The target was a cupin type-2 domain-containing protein.

Here is its sequence: MAGLNEHGHGTWDGIEREVLTPRIERQVVNGDALMMAKLFMKKGAFVATHSHPNEQFTVILSGRLLFRYGERLEHEAEVGPGGILHLPANLPHNALCLEDAVDLDIFTPPRSDWLEPGGNRYFEREPAEPARG

And here is the starting minibinder: MTEEELEESRQRFLRTVIEAMQDLLQDVEDSDDPEAYHAEIRAFVNEPEAFAYADELEPEDRAKLEDVVAKLRAVLQ

Co-folded model of the target and the binder:
Amino acid sequence: MAGLNEHGHGTWDGIEREVLTPRIERQVVNGDALMMAKLFMKKGAFVATHSHPNEQFTVILSGRLLFRYGERLEHEAEVGPGGILHLPANLPHNALCLEDAVDLDIFTPPRSDWLEPGGNRYFEREPAEPARG
Amino acid sequence: MTEEELEESRQRFLRTVIEAMQDLLQDVEDSDDPEAYHAEIRAFVNEPEAFAYADELEPEDRAKLEDVVAKLRAVLQ
Repeated sequence: MAGLNEHGHGTWDGIEREVLTPRIERQVVNGDALMMAKLFMKKGAFVATHSHPNEQFTVILSGRLLFRYGERLEHEAEVGPGGILHLPANLPHNALCLEDAVDLDIFTPPRSDWLEPGGNRYFEREPAEPARG
Repeated sequence: MTEEELEESRQRFLRTVIEAMQDLLQDVEDSDDPEAYHAEIRAFVNEPEAFAYADELEPEDRAKLEDVVAKLRAVLQ
């Protein structure tokens, strides 16, 4: 996100919207310890089964996603607007978009695999001006 | 979940995935840039759950799955 202050405020409209596939787009905001991401998914988009060391909360802002999660994907949750999903670190999960959706994902620590070339854009902050407040 | 509930959950999931793949195939066939869809195609056709329980599907659903997977894989060639 070019233009987000090192401390303060902004809007999601000011954040670059990355096209990952024709049906999946992403906006990412990084702090030092947290990452937030908005995912824009069209009906039928699928995030294949994976895991990551980052603890994750997902809030569905609009639409509906079907999540399966667990060591054997034994848990199922169909989550609509206002719904919250908590995924502990390293828990396998996938997602299938049932209705055009926007979700907000929160990770700690930030997804380092998204920071690699071709994976994600990562905002490097100037180290010199920490918030004094 | 009981064993019965888990089996039904897997069947519902597979039927939903089949429909999503059929829709994806239509989008690919309508596109003038099918290579843009390769990542989504791989996400579906390499998903272990889609193939691990395919023998539990009704014959009609299994035929749909096999057909759409074959067509999507051909796009990757």

Every structure and every verdict on binding that follows came from computation, with nothing measured at the bench.

## Mutant 1: position 20

We begin in the binder's first helix, with alanine 20 to aspartate. The alanine's methyl group had rested against the target's Gly44.

In silico, this mutant underperformed the starting design by a wide margin. It could not be placed on the target with confidence, so I have no new contacts to give you. A glycine lets a neighbor come very close to the backbone, and a larger, charged side chain probably found neither room nor a partner there. The starting design remained the reference, by which I mean the best design so far and the parent of the next mutant.

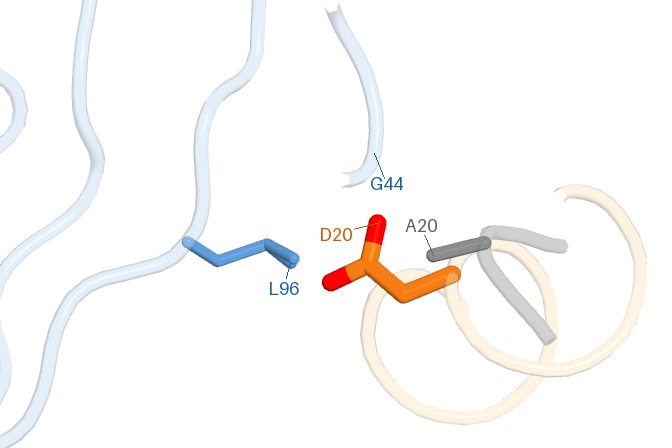
Alanine 20 to aspartate, laid onto the starting pose near target Gly44 and Leu96, with the old side chain gray, the new one orange and target residues blue. Throughout, dashed lines are the polar contacts of just the one model drawn; a bond that most other predictions lack is treated as absent in the text.

## Mutant 2: position 16

One turn back along that helix came threonine 16 to arginine. The threonine had leaned on the target's Leu96.

The mutant outperformed the reference in silico and took its place. Arg16 lay against target Leu66 and Leu98 and formed a salt bridge with target Glu78, while elsewhere binder Leu6 picked up a contact with target Glu74. Think of arginine as a greasy stalk with a charged tip: it likely suited this patch because it could cover the leucines and still reach the acid beside them.

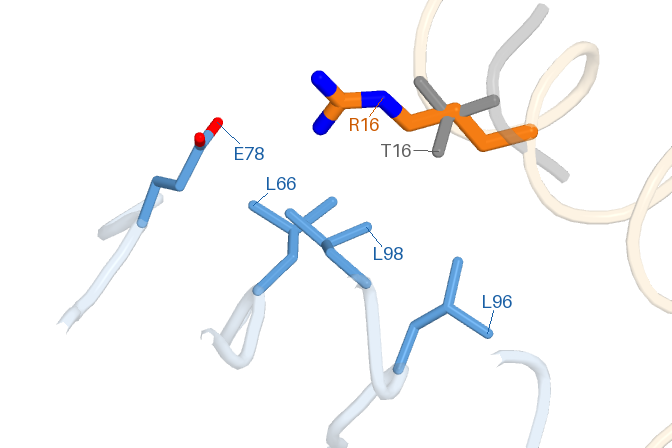
Threonine 16 to arginine, with target Leu66, Glu78, Leu96 and Leu98.

## Mutant 3: positions 39 and 44

The binder's second helix received two mutations, alanine 39 to valine and phenylalanine 44 to tryptophan. Ala39 had only grazed target Thr21 and Phe123, whereas Phe44 had nestled against target Phe46 and Leu96.

Together they underperformed badly in silico, and neither was kept. Val39 met Thr21, and Trp44 held on to Phe46 but not Leu96. Binder Arg16 now touched Leu96 and lost its salt bridge to target Glu78, and binder Glu40 stopped packing against target Arg23. The bulkier ring may have unsettled its neighbors, but neither mutation was tried alone, so we cannot assign the blame.

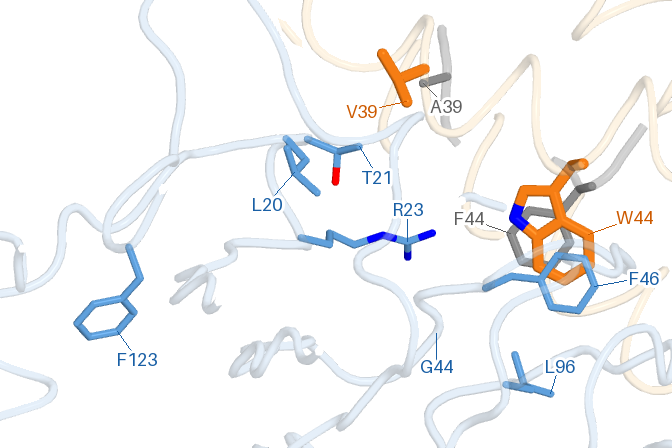
Phenylalanine 44 to tryptophan and alanine 39 to valine, with target residues including Thr21, Phe46, Leu96 and Phe123.

## Mutant 4: position 27

Next was aspartate 27 to asparagine, in the binder's first helix. The aspartate had formed a salt bridge with the target's Arg23.

The result in silico was roughly a tie, and the aspartate stayed. Asn27, similar in shape but neutral, only brushed Arg23. Why did losing a salt bridge cost so little? Perhaps because binder Glu40 also paired with that arginine, and because exposed ion pairs often contribute little in competition with water.

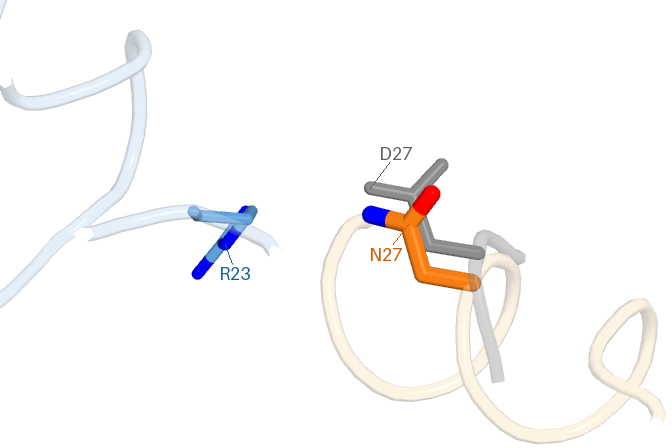
Aspartate 27 to asparagine, beside target Arg23.

## Mutant 5: position 10

Nearer the start of the same helix, the mutation was arginine 10 to tyrosine. The arginine had made only glancing contact with the target's Arg68.

Tyrosine outperformed arginine in silico, giving us a new reference. Its ring settled against Arg68, and it made a hydrogen bond to the backbone of target Arg72. An aromatic face is plausibly a better neighbor for an arginine than another positive charge. The gain came even though binder Ser9 lost its hydrogen bond to target Glu76 and binder Arg16 slipped off target Leu66.

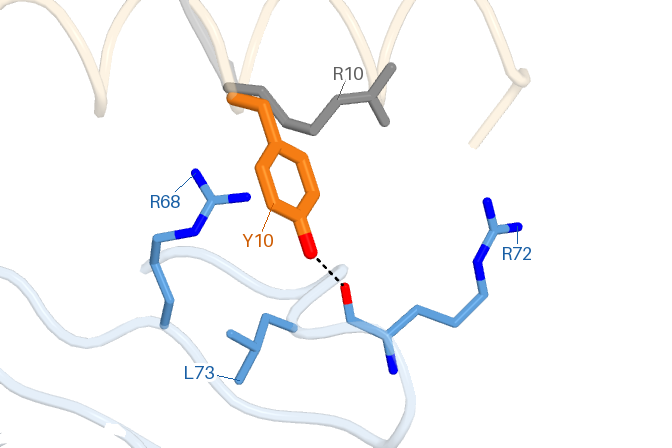
Arginine 10 to tyrosine, with target Arg68, Arg72 and Leu73.

## Mutant 6: positions 49 and 51

Now to the binder's third helix, with glutamate 49 to leucine and phenylalanine 51 to valine. Glu49 had lain against target Thr49 and Leu73, while Phe51 had no lasting contact with the target.

This pair outperformed the reference in silico, and both were carried forward. Leu49 sat against Leu73, and Val51 stayed clear of the target. Binder Arg16 regained target Leu66, and binder Pro48 met target Thr49. In exchange, binder Phe13, Ala20 and Leu24 lost their packing against target Phe46, Gly44 and Arg23, respectively. Matching leucine with leucine is the tempting explanation, but the valine could have altered how the helices sat, and nothing separated the two effects.

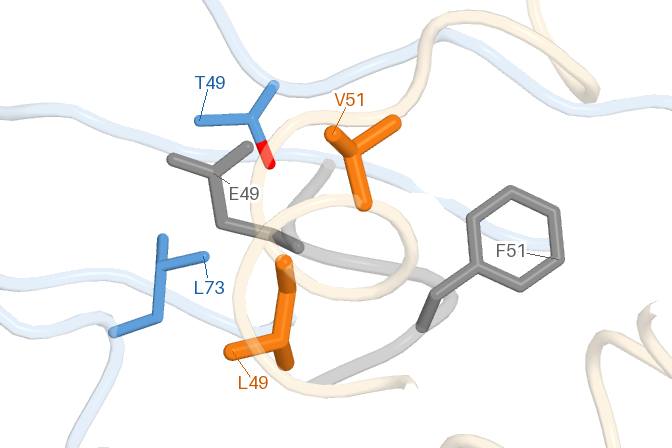
Glutamate 49 to leucine and phenylalanine 51 to valine, with target Thr49 and Leu73.

## Mutant 7: positions 35 and 36

Two neighbors in the binder's second helix changed together: glutamate 35 to alanine and alanine 36 to isoleucine. Glu35 had no regular partner on the target, and Ala36 had touched target Pro22.

In silico the mutant ran about level with the reference, which was retained. Ala35 found no partner either, and Ile36 touched the same proline. The extra hydrocarbon apparently had nothing new to reach.

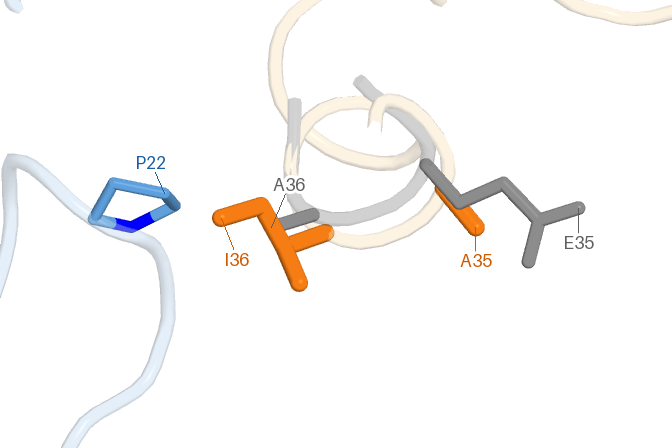
Alanine 36 to isoleucine and glutamate 35 to alanine, with target Pro22.

## Mutant 8: position 6

Consider leucine 6 to alanine, near the binder's amino terminus. The leucine had rested on the target's Glu74.

The mutant underperformed severely in silico, so the leucine stayed. Ala6 no longer held any contact with the target, and the losses spread along the first helix. Binder Glu3 lost its salt bridge with target Arg72, binder Ser9 its backbone hydrogen bond with target Arg68, and binder Tyr10 its hydrogen bond to the Arg72 backbone. My reading is that the leucine's bulk seated this end of the helix, keeping those polar groups in register.

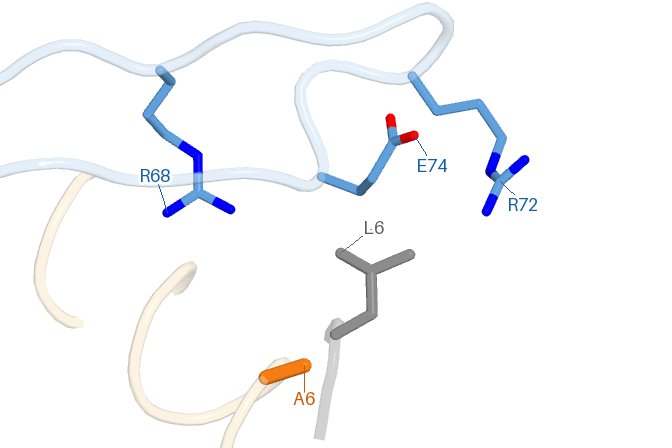
Leucine 6 to alanine, with target Arg68, Arg72 and Glu74.

## Mutant 9: positions 19 and 36

Here glutamate 19 to lysine, in the binder's first helix, accompanied alanine 36 to isoleucine. Glu19 had made no persistent target contact, and Ala36 had sat on target Pro22.

Little changed in silico, and neither mutation was adopted. Ile36 again met the proline, while Lys19 engaged nothing on the target. Even a charge reversal seemed tolerable at a position outside the contact surface.

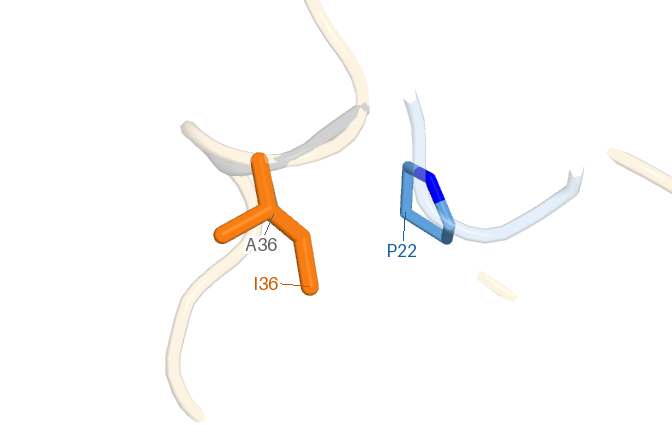
Alanine 36 to isoleucine, next to target Pro22.

## Mutant 10: position 33

In the loop between the binder's first two helices came aspartate 33 to asparagine. The aspartate had no stable contact with the target.

This one roughly matched the reference in silico and was set aside. The asparagine was just as uninvolved, which suggests that the charge on this loop residue mattered little to the interface.

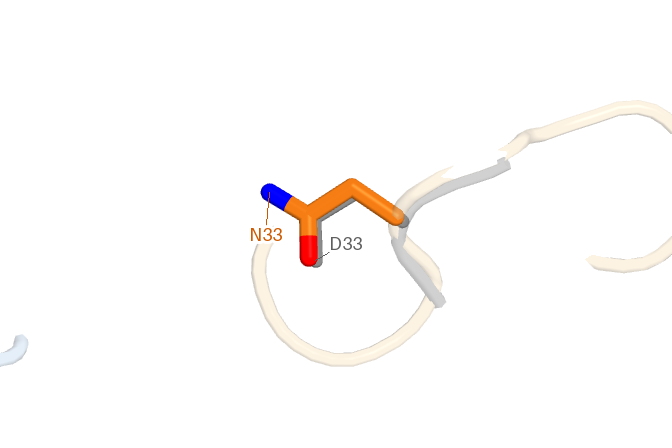
Aspartate 33 to asparagine, with no target residue near enough to draw.

## Mutant 11: position 36

Then alanine 36 to isoleucine appeared by itself. The binder's alanine, you will recall, had touched the target's Pro22.

The mutant was on a par with the reference in silico, and alanine remained. Ile36 kept the proline contact, and binder Leu24 regained its packing against target Arg23, to no evident benefit. A methyl group seemed to be all this spot required.

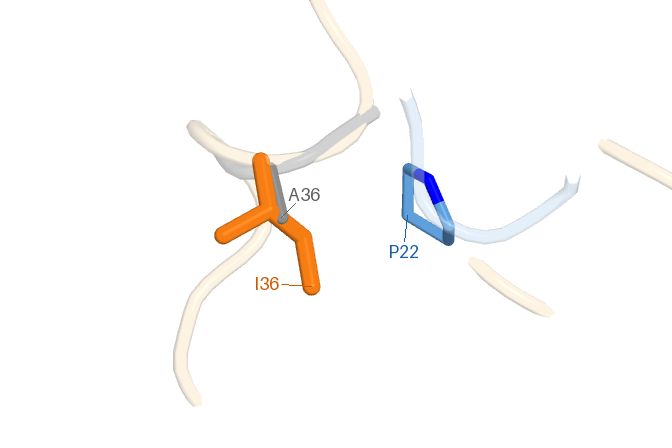
Alanine 36 to isoleucine as a single mutation, with target Pro22.

## Mutant 12: positions 28 and 35

This mutant combined valine 28 to alanine, in the binder's first helix, with glutamate 35 to alanine, in its second. Neither original residue had consistently touched the target.

The pair neither outperformed nor underperformed in silico to any real degree, so the reference stood. The alanines made no lasting target contacts, and presumably the trimming removed nothing the interface relied on.

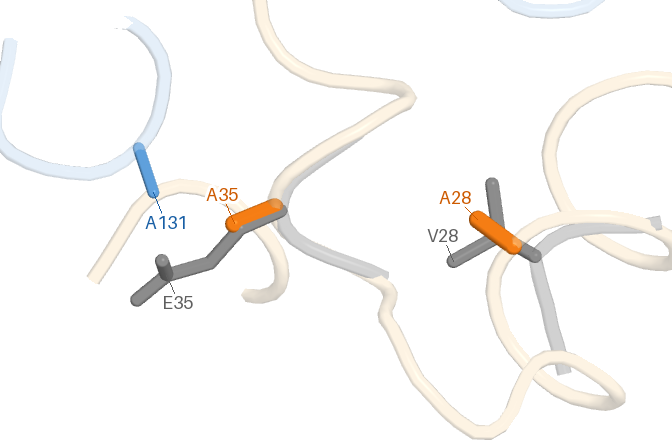
Glutamate 35 to alanine and valine 28 to alanine, with target Ala131.

## Mutant 13: position 28

What about valine 28 to alanine alone? In the reference, this binder valine had no steady partner across the interface.

It came out about even in silico and was not kept. Ala28 likewise stayed off the target. That made it less likely that the previous pair had concealed a gain and a loss canceling each other.

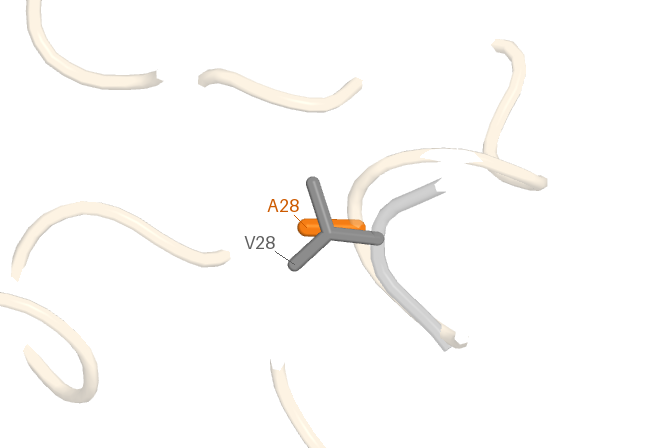
Valine 28 to alanine, with no target residue within drawing distance.

## Mutant 14: position 10

Back in the binder's first helix, we had tyrosine 10 to tryptophan. The tyrosine had lain against target Arg68 and hydrogen bonded to the backbone of target Arg72.

By a large margin, tryptophan underperformed in silico, and tyrosine kept its place. Trp10 still covered Arg68 and also reached target Leu73, but the hydrogen bond was gone. Elsewhere, binder Phe44 gained target Leu96 and binder Pro48 lost target Thr49. Notice that of arginine, tyrosine and tryptophan, only tyrosine made that backbone bond. The site therefore seemed to reward a ring of that size with a well-placed hydroxyl.

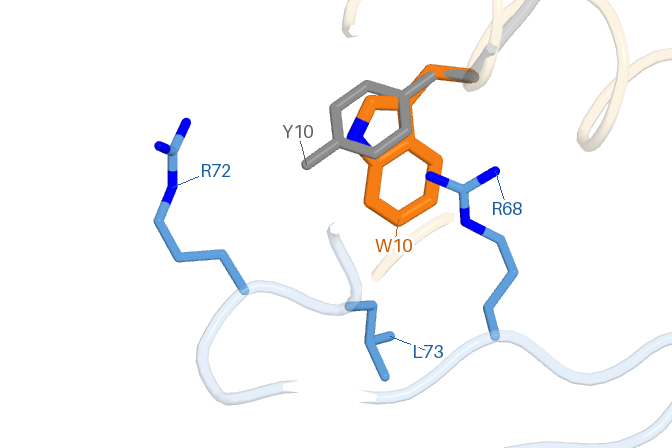
Tyrosine 10 to tryptophan, with target Arg68, Arg72 and Leu73.

## Mutant 15: position 35

Glutamate 35 to alanine now came on its own. This glutamate, early in the binder's second helix, had held no regular target contact.

In silico there was little to choose between mutant and reference, so the glutamate stayed. Ala35 did not engage the target either, in keeping with both double mutants that had contained it.

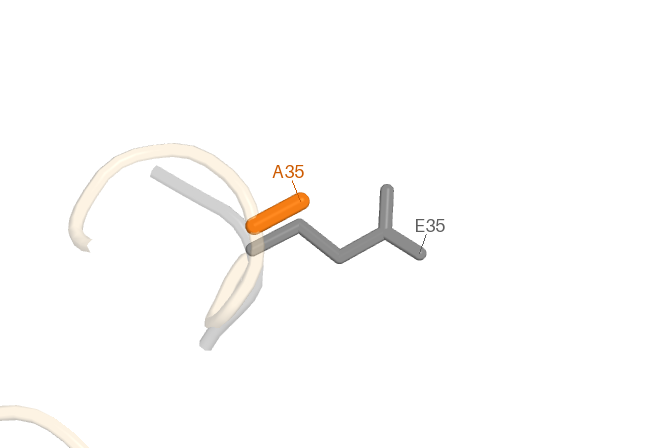
Glutamate 35 to alanine, with no target residue close enough to show.

## Mutant 16: position 60

Over in the binder's fourth helix, the mutation was glutamate 60 to alanine. The glutamate had no sustained contact with the target.

Performance in silico was essentially unchanged, and the reference was retained. Ala60 also stayed out of the interface. Both residues sit comfortably in helices, so the fold probably had little reason to shift.

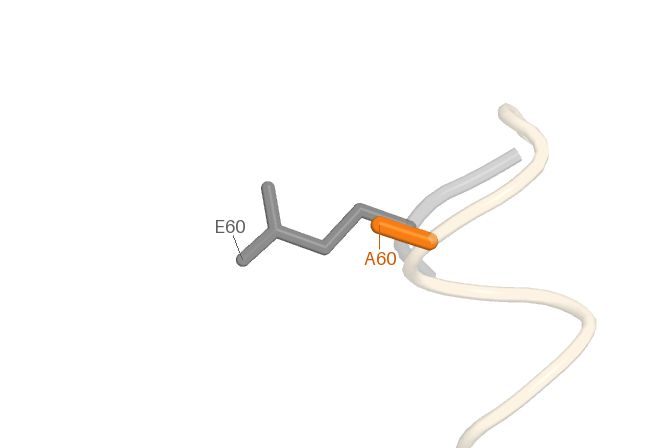
Glutamate 60 to alanine, with no target residue in range.

## Mutant 17: position 66

Further along that helix came glutamate 66 to leucine. This binder glutamate, too, had lacked a dependable target partner.

The mutant more or less tied with the reference in silico and was left behind. The new leucine made no steady contact across the interface. Added hydrophobicity presumably offered nothing without a target surface to bury it against.

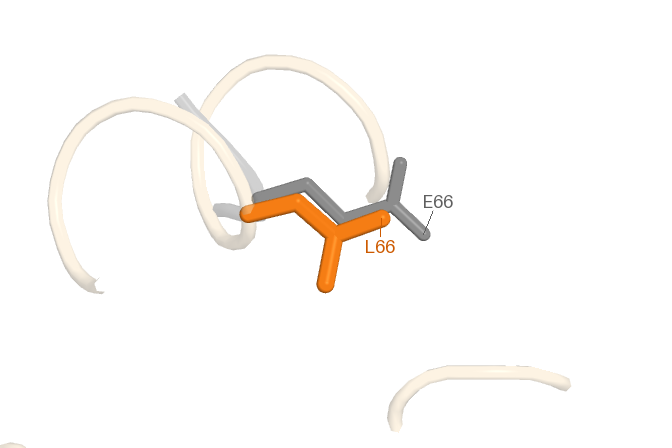
Glutamate 66 to leucine, with no target residue near enough to appear.

## Mutant 18: position 39

We return to the binder's second helix for alanine 39 to leucine. In this reference, the alanine had rested against the target's Phe123.

Leucine fared about the same as alanine in silico and was not adopted. Leu39 lay against target Thr21 instead, apparently trading one contact for another of similar worth. So this position could accept a larger residue. That hints at tryptophan as the trouble in mutant 3, although valine branches differently and suits helices less well than leucine.

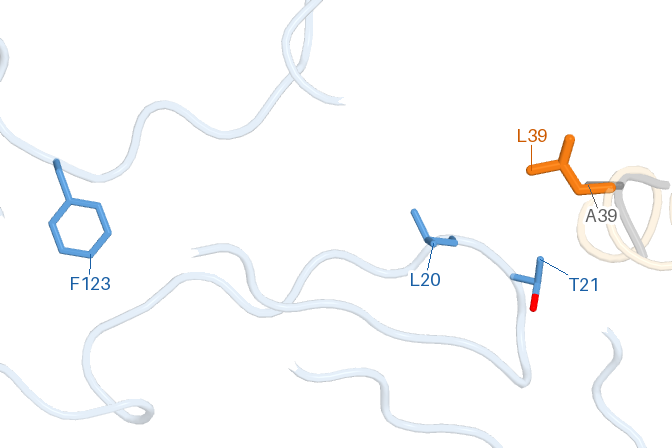
Alanine 39 to leucine, with target Leu20, Thr21 and Phe123.

## What this target asked of a binder

The best design overall was mutant 6, with this sequence: MTEEELEESYQRFLRRVIEAMQDLLQDVEDSDDPEAYHAEIRAFVNEPLAVAYADELEPEDRAKLEDVVAKLRAVLQ

It carried threonine 16 to arginine, arginine 10 to tyrosine, glutamate 49 to leucine and phenylalanine 51 to valine. It far outperformed the starting design in silico, and its interface was predicted with confidence.

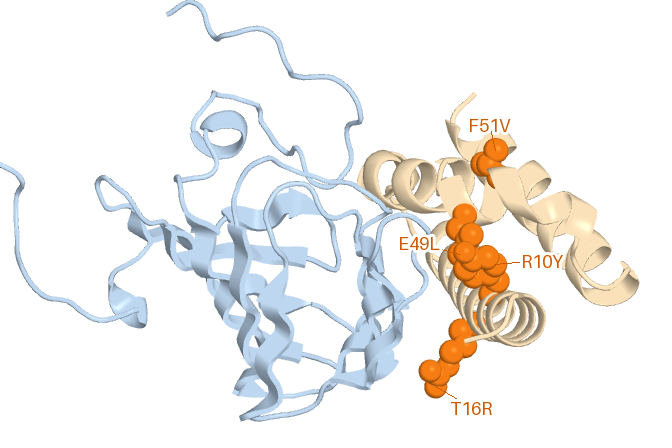
The whole final complex, with the target pale blue, the binder pale orange and the side chains that differ from the start as orange spheres.

So what should you take home? The clearest preferences lay along the binder's first helix. The predictions favored a substantial hydrophobic side chain, leucine, at position 6 against target Glu74. They favored tyrosine at 10, covering target Arg68 and bonding to the Arg72 backbone, and arginine at 16, spanning target Leu66 and Leu98 to reach Glu78. Around these, binder Glu3 paired with target Arg72, binder Ser9 bonded to Arg68, and binder Phe13 lay on Leu66 and Arg68, though those positions were never varied.

Further along, the favored model placed binder Asp27 and Glu40 beside target Arg23, binder Tyr37 on target Pro22, and binder Phe44 on target Phe46, with binder Glu47 hydrogen bonded to target Thr49. Leucine at 49, against target Leu73, was favored in combination with valine at 51.

The predictions disfavored aspartate at binder position 20, alanine at 6, tryptophan at 10, and tryptophan at 44 together with valine at 39. They were largely indifferent to removing the charge at 27, to isoleucine at 36 or leucine at 39, and to the mutations at 19, 28, 33, 35, 60 and 66, outside the contact surface. What they appeared to reward was a side chain whose length and chemistry fitted its own patch of the target while leaving the key polar contacts around it in place.